Interviewer: A lone arginine sits among the glutamates and aspartates of this site on Streptomyces acyl carrier protein.

The target reads: MNAAEVVNTLLVQRFGVAPADITHETPLRTLRLDSLALEELRVLIEERLDIDLDEVSLTPRNTVGQLVTAVDGNVPA

The starting minibinder reads: NYSGYTEEELKIRAQKVLDRIEELFSDEEKEIFSSEENKKIREILKRLLVKGAKTGSPRYLRDFKRAAKIFSERYGKPRMKDIMVREAEKLLQ

Structure prediction before any mutation:
């Protein structure tokens, strides 16, 4: 399961984001994800992929695409 | 070290930490922490305690501290973060 699939699934299923609202350029803040929701999202991604995202800067100003890229960069080969 | 503990035993211990945290909170802090809007963060904090105890990895306490800081800042209640971190450290360190 790849980073994009995990992120999209979590946004839709755990955070109620409509799939049509998710594009590479979509800022996380426009999906109503504040700092606390993003920490919840970080934990769930880490659990699903069994990775460590501590070094990933994640703010509501980041886009979905930036999040996916950062997550993908932490998935072991 | 919680070698030999089952996942269910670790869940019970993690819940006792959360219960102790609530016990130490003021009435206002308890209402904030126990509110329905914060159910998801309580679940995440419990998961982090279980994973930290199960694995011994420091990343889960680090994640717990980050979440506690952001949570307490949202409500302007820095004492809540201090209590949460101190009690989590008793389990995970």

What are the comparisons based on?

Designer: Structures and outcomes alike are computed, with no affinity measured. Each mutant is compared with the working design, the best so far.

Interviewer: Tyrosine in place of the binder's Arg62: keep or toss?

Designer: Toss; predicted binding worsens sharply. Arg62, on helix 4, forms salt bridges with target Asp52 and Asp54. Neutral tyrosine cannot, and the mutant has no reliable placement.

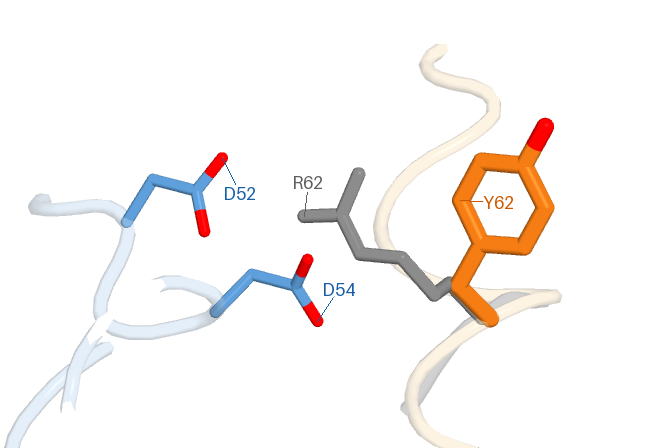
Tyrosine (orange) in place of Arg62 (gray), overlaid on the earlier pose, with target Asp52 and Asp54 (blue). Dashes in these pictures mark polar contacts in a single prediction; some don't hold up in repeat predictions, and the text doesn't count them.

Interviewer: What's the likely effect of alanine in place of Asp63?

Designer: Likely a gain, so it carries forward. Aspartate sits near target Glu46 and Asp54, probably repelling them. Alanine removes that charge and rests against target Val43 as the binder shifts.

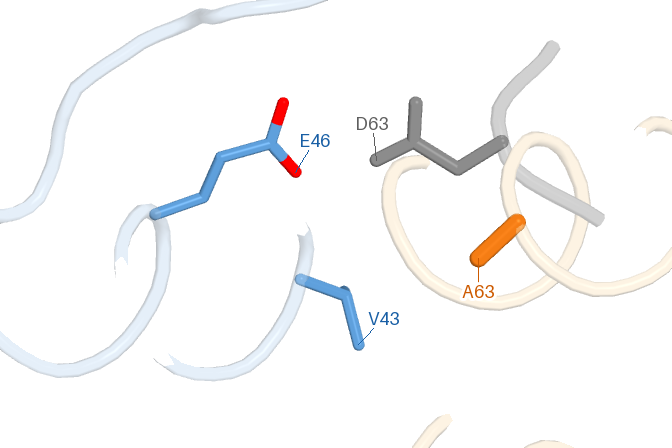
Alanine in place of Asp63, with target Val43 and Glu46.

Interviewer: How would binding shift with phenylalanine in place of Arg59?

Designer: It is predicted to weaken greatly. Arg59, on helix 4, touches target Val43 and Glu46 and pairs with Asp50. With the uncharged ring, no convincing complex emerges.

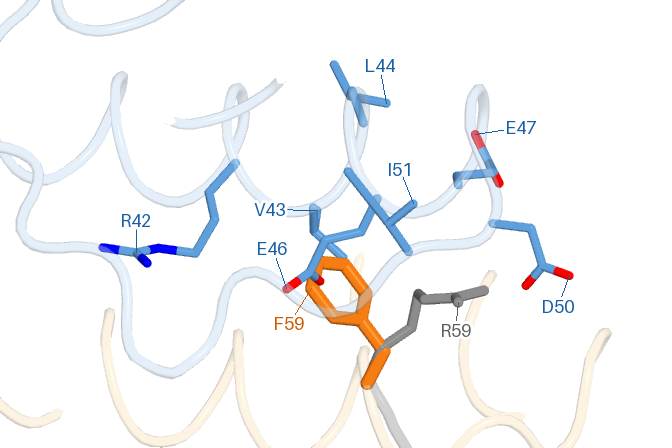
Phenylalanine in place of Arg59, overlaid on the earlier pose, with target Val43, Glu46 and Asp50.

Interviewer: Gain, loss or no change from lysine in place of Arg47 and histidine in place of Lys51?

Designer: A predicted loss. On helix 3, Lys47 preserves the salt bridge to target Glu40, while His51 gives up the one to target Glu47. Neither edit is isolated.

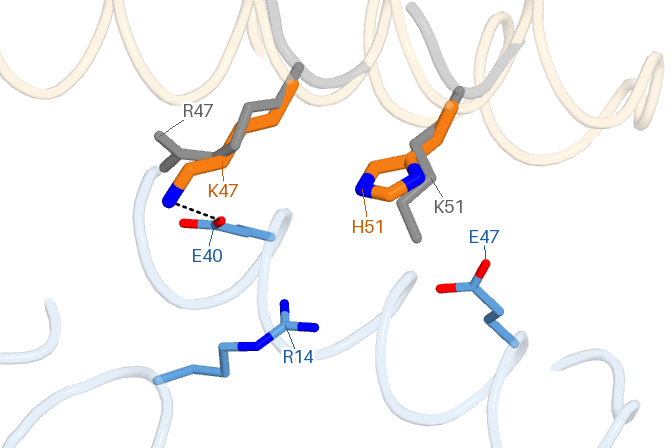
Lysine and histidine in place of Arg47 and Lys51, with target Arg14, Glu40 and Glu47.

Interviewer: Tyrosine in place of Ile44 and aspartate in place of Ile70: keep or toss?

Designer: Keep both; modelled binding improves. Tyr44, on helix 3, retains contact with target Glu40, adds Leu36 and hydrogen-bonds to Glu39's backbone. Asp70, on helix 4, loses isoleucine's packing against target Ser35, Leu36 and Glu39 and puts like charge near that glutamate, so the edits may pull in opposite directions.

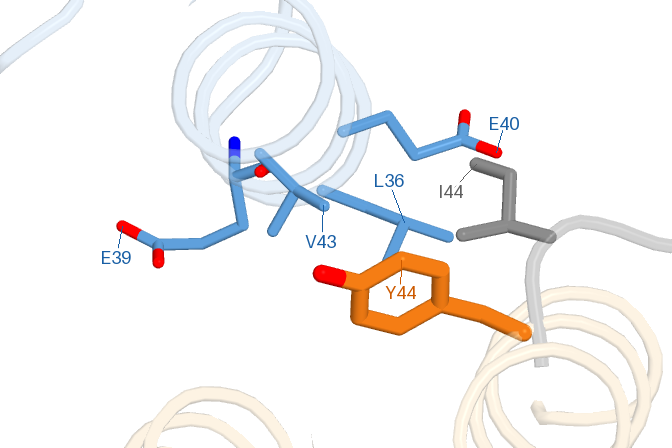
Tyrosine in place of Ile44, with target Leu36, Glu39 and Glu40.

Interviewer: What's the likely effect of lysine in place of Arg59?

Designer: A large predicted loss. Arginine now bridges to target Glu46 and Asp50 and hydrogen-bonds to Glu46's backbone. Lysine only grazes them, suggesting that arginine's reach and branched tip matter beyond its charge.

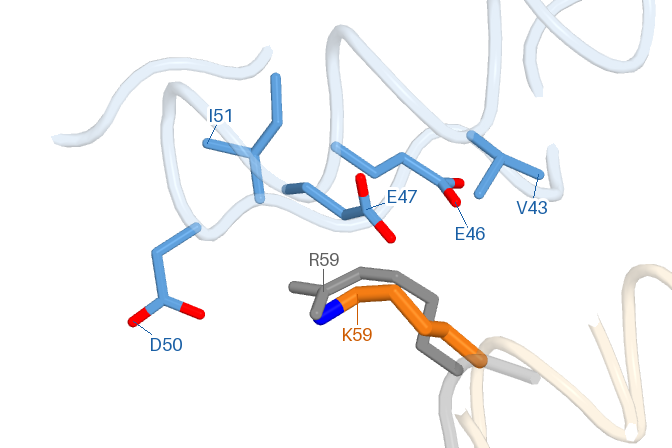
Lysine in place of Arg59, with target Glu46, Glu47 and Asp50.

Interviewer: How would binding shift with arginine in place of Lys51 and methionine in place of Arg59?

Designer: It is expected to weaken greatly. Arg51 retains the bridge to target Glu47. Met59 lies against target Val43, Glu46 and Glu47 but makes none of arginine's polar links, which seems the likelier cause.

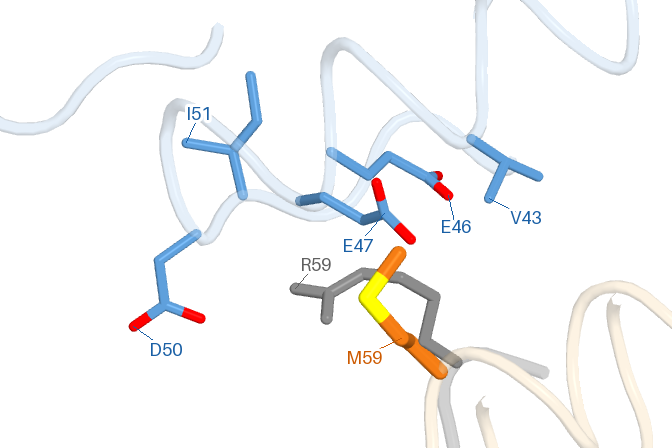
Methionine in place of Arg59, with target Val43, Glu46 and Glu47.

Interviewer: Gain, loss or no change from histidine in place of Arg59 and phenylalanine in place of Ala63?

Designer: A large computed loss. The binder docks differently, with His59 on target Leu36 and Phe63 on target Leu36, Glu39 and Glu40. Losing arginine's bridges and adding bulk where alanine skims target Val43 could both contribute.

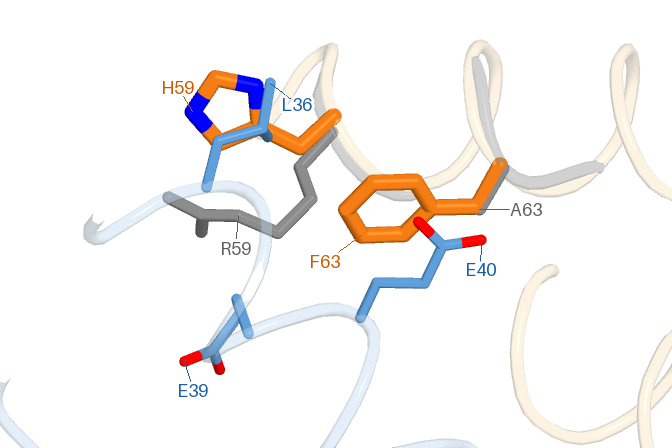
Histidine and phenylalanine in place of Arg59 and Ala63, the old binder overlaid on the new pose, with target Leu36, Glu39 and Glu40.

Interviewer: Lysine in place of Arg66: keep or toss?

Designer: Toss; predicted binding falls steeply. Arg66, on helix 4, bridges target Glu39 and Asp54 despite the target's nearby Arg42. The mutant finds no dependable pose, perhaps because lysine cannot span both acids.

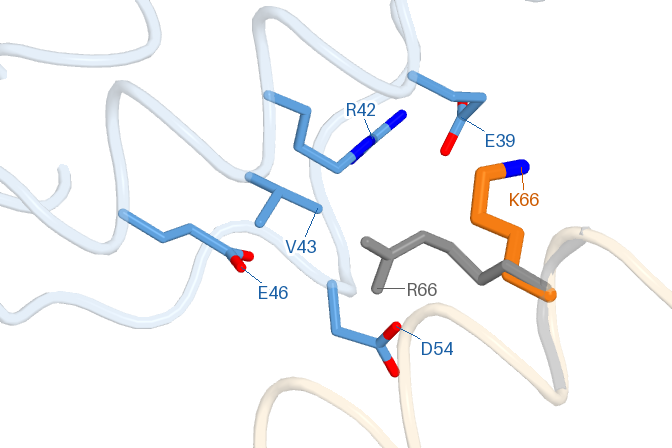
Lysine in place of Arg66, overlaid on the earlier pose, with target Glu39, Arg42 and Asp54.

Interviewer: What's the likely effect of tryptophan in place of Ile41 and arginine in place of Lys51?

Designer: Likely a loss. Position 41, on helix 3, still brushes target Leu36, and 51 still pairs with target Glu47. Binder Arg59 loses its bridge to target Glu46, but the edited residues' contacts explain little.

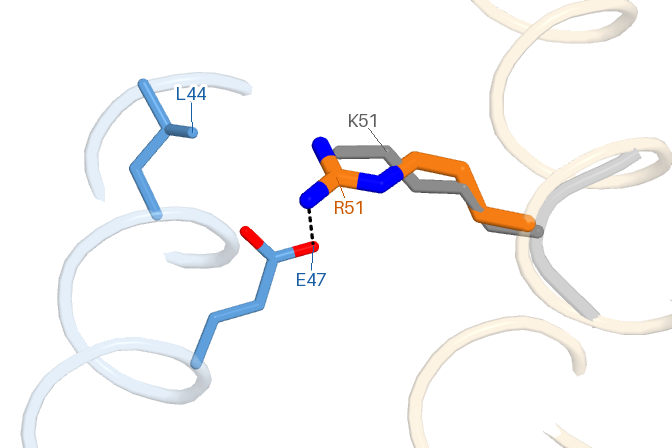
Arginine in place of Lys51, with target Leu44 and Glu47.

Interviewer: How would binding shift with arginine in place of Tyr60?

Designer: It is predicted to weaken greatly. Tyr60, on helix 4, covers target Val43 and Glu47 and hydrogen-bonds to the latter. Arginine leaves the docking uncertain, so charge apparently cannot replace the ring.

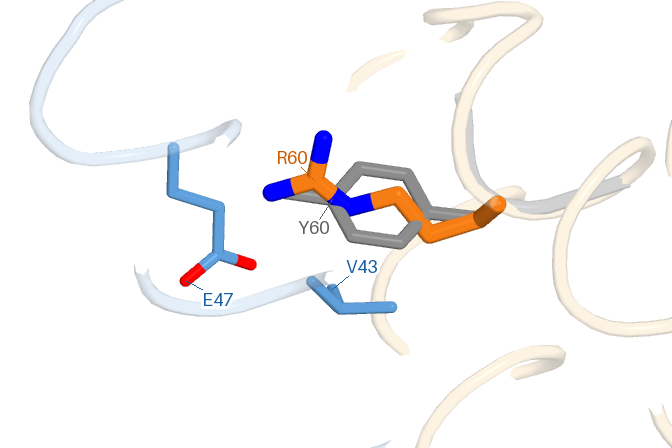
Arginine in place of Tyr60, overlaid on the earlier pose, with target Val43 and Glu47.

Interviewer: Gain, loss or no change from tyrosine in place of Lys51?

Designer: A predicted gain, and it joins the working design. Tyrosine trades the bridge to target Glu47 for a hydrogen bond to Glu40 and packing against Leu44, plausibly suiting this partly greasy patch. Binder Lys40 also gains a bridge to target Asp34.

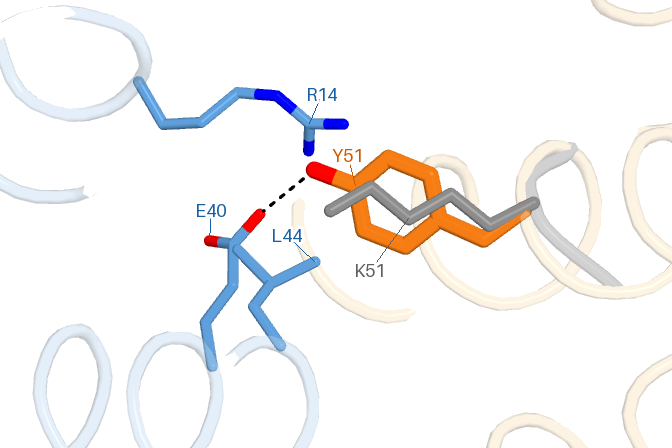
Tyrosine in place of Lys51, the old binder overlaid on the new pose, with target Glu40 and Leu44.

Interviewer: Alanine in place of Ile41: keep or toss?

Designer: Toss; modelled binding worsens sharply. Isoleucine now presses against target Leu36, which alanine scarcely reaches, and binder Tyr51 loses both its new contacts. The larger side chain may steady this arrangement.

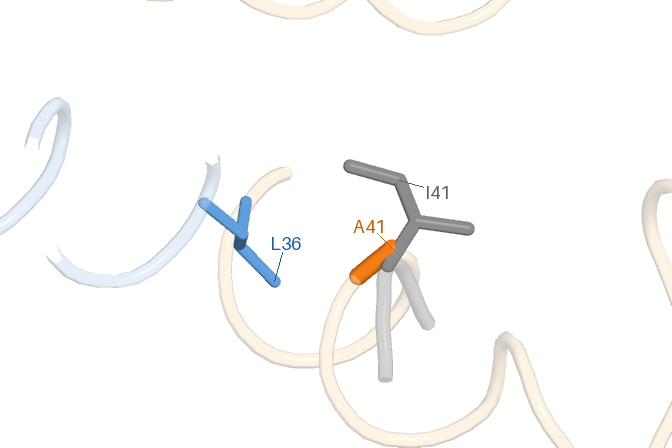
Alanine in place of Ile41, with target Leu36.

Interviewer: What's the likely effect of alanine in place of Ile41 plus phenylalanine in place of Tyr44?

Designer: Likely a loss, though smaller than with alanine alone. Ala41 again falls short of target Leu36. Phe44 keeps tyrosine's packing against target Leu36 and Glu40 and adds Glu39, perhaps compensating partly.

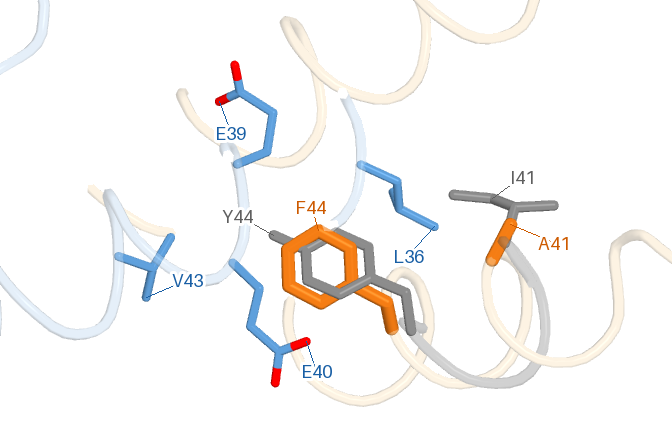
Alanine and phenylalanine in place of Ile41 and Tyr44, with target Leu36, Glu39 and Glu40.

Interviewer: How would binding shift with only phenylalanine in place of Tyr44?

Designer: It is expected to weaken. The ring again adds target Glu39, but binder Tyr51 loses target Glu40 and Leu44, and binder Lys40 loses its bridge. Tyr44 shows no hydrogen bond to the target at this stage, so why its hydroxyl matters is unclear.

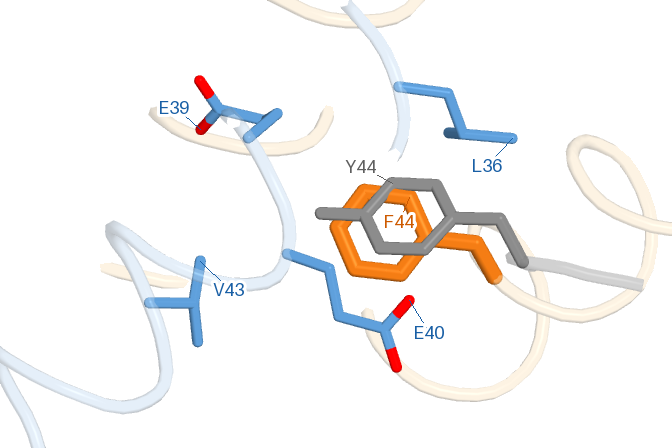
Phenylalanine in place of Tyr44, with target Leu36, Glu39 and Glu40.

Interviewer: Gain, loss or no change from leucine in place of Ala63 and tyrosine in place of Arg66?

Designer: A large predicted loss. Ala63 fits against target Val43 and Arg66 pairs with target Asp54, whereas the mutant has no credible docking. Crowding, lost charge or both could be responsible.

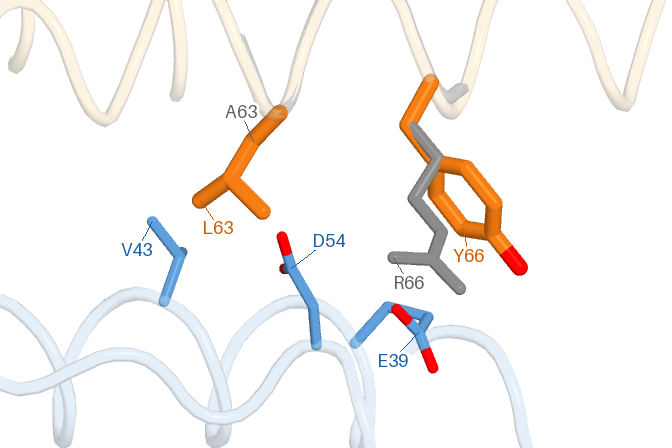
Leucine and tyrosine in place of Ala63 and Arg66, overlaid on the earlier pose, with target Glu39, Val43 and Asp54.

Interviewer: Phenylalanine in place of Tyr44 and isoleucine in place of Asp70: keep or toss?

Designer: Keep both; computed binding improves. Asp70 has no lasting target contact, while isoleucine nestles against target Ser35, Leu36 and Glu39. The binder shifts, moving the ring at 44 from target Leu36 and Glu40 to Glu39 and Glu40. Since phenylalanine alone loses ground, isoleucine appears to make the difference here.

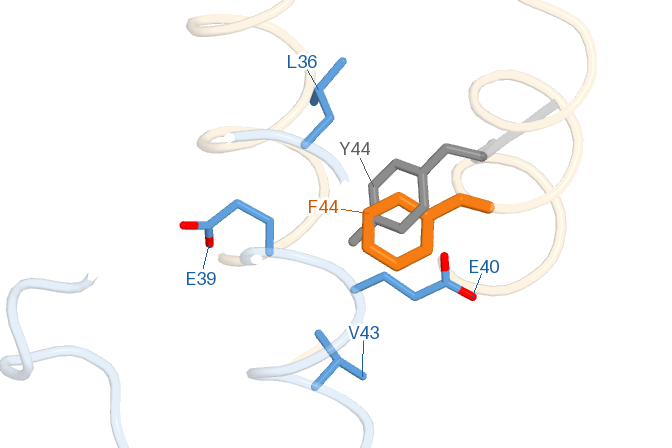
Phenylalanine in place of Tyr44, with target Leu36, Glu39, Glu40 and Val43.

Interviewer: What's the likely effect of histidine in place of Tyr60?

Designer: Likely no real change, so tyrosine stays. Histidine gives up packing against target Val43 and Glu47 but keeps the hydrogen bond to Glu47. Binder Arg59 and Ala63 pick up the valine, which may compensate.

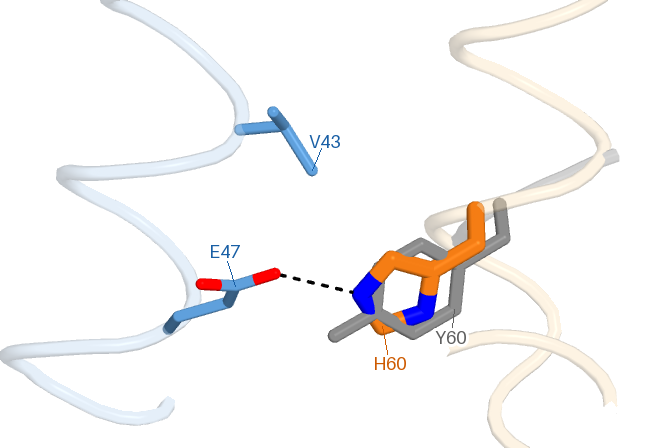
Histidine in place of Tyr60, with target Val43 and Glu47.

Interviewer: How would binding shift with proline in place of Arg59?

Designer: It is predicted to weaken. Arginine bridges target Glu46 and Asp50 and hydrogen-bonds to the backbones of Glu46 and Ile51; proline merely grazes Glu46. The contacts don't explain why this costs less than other replacements here.

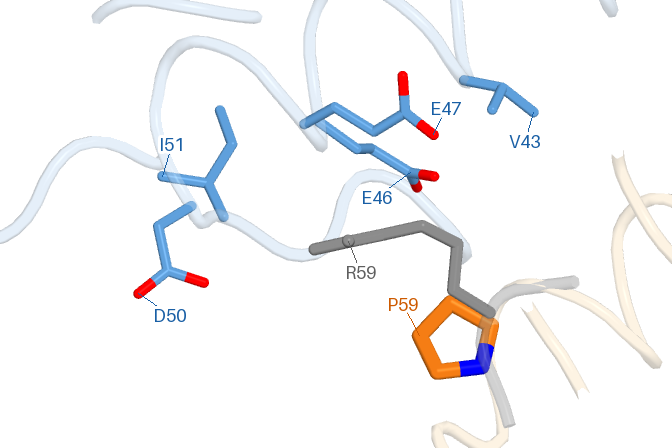
Proline in place of Arg59, with target Glu46, Asp50 and Ile51.

Interviewer: Which design comes out best overall?

Designer: The one with phenylalanine in place of Ile44, tyrosine in place of Lys51 and alanine in place of Asp63. Its interface is confidently modelled, and its predicted binding is far better than the start's.

It reads: NYSGYTEEELKIRAQKVLDRIEELFSDEEKEIFSSEENKKIREFLKRLLVYGAKTGSPRYLRAFKRAAKIFSERYGKPRMKDIMVREAEKLLQ

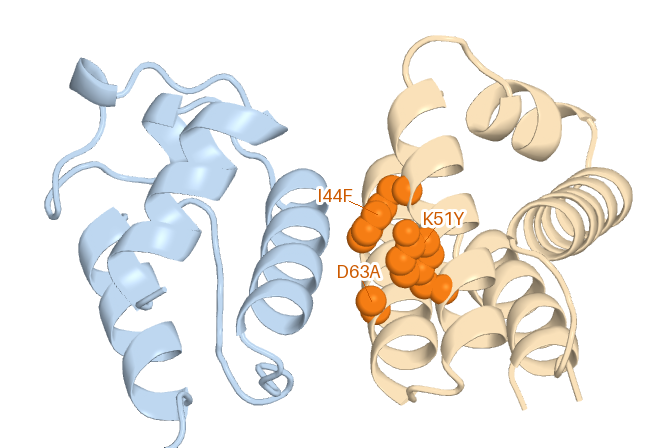
The final complex, target pale blue and binder pale orange, with side chains that differ from the start as orange spheres.

Interviewer: What does this target want from a binder?

Designer: The predictions favor arginines along helix 4 facing the target's acids: Arg59 for Glu46 and Asp50, Arg62 for Asp52 and Asp54, and Arg66 for Glu39 and Asp54. Binder Arg47 and Arg74 add bridges to target Glu47 and Asp34.

They also favor hydrophobic cover for target Leu36, from binder Ile41, Ile70 and Phe71, and for target Val43, from binder Leu48. Elsewhere on the binder, they prefer an aromatic at 44, a hydrogen-bonding ring at 60 and a small, neutral residue at 63. Tyrosine at 51 helps when introduced, though it has no steady contact in the final pose.

They argue against acid at 63, and possibly bulk there, against alanine at 41 and arginine at 60, and against replacing Arg59, Arg62 or Arg66. At 59 and 66, even lysine is predicted to fall far short.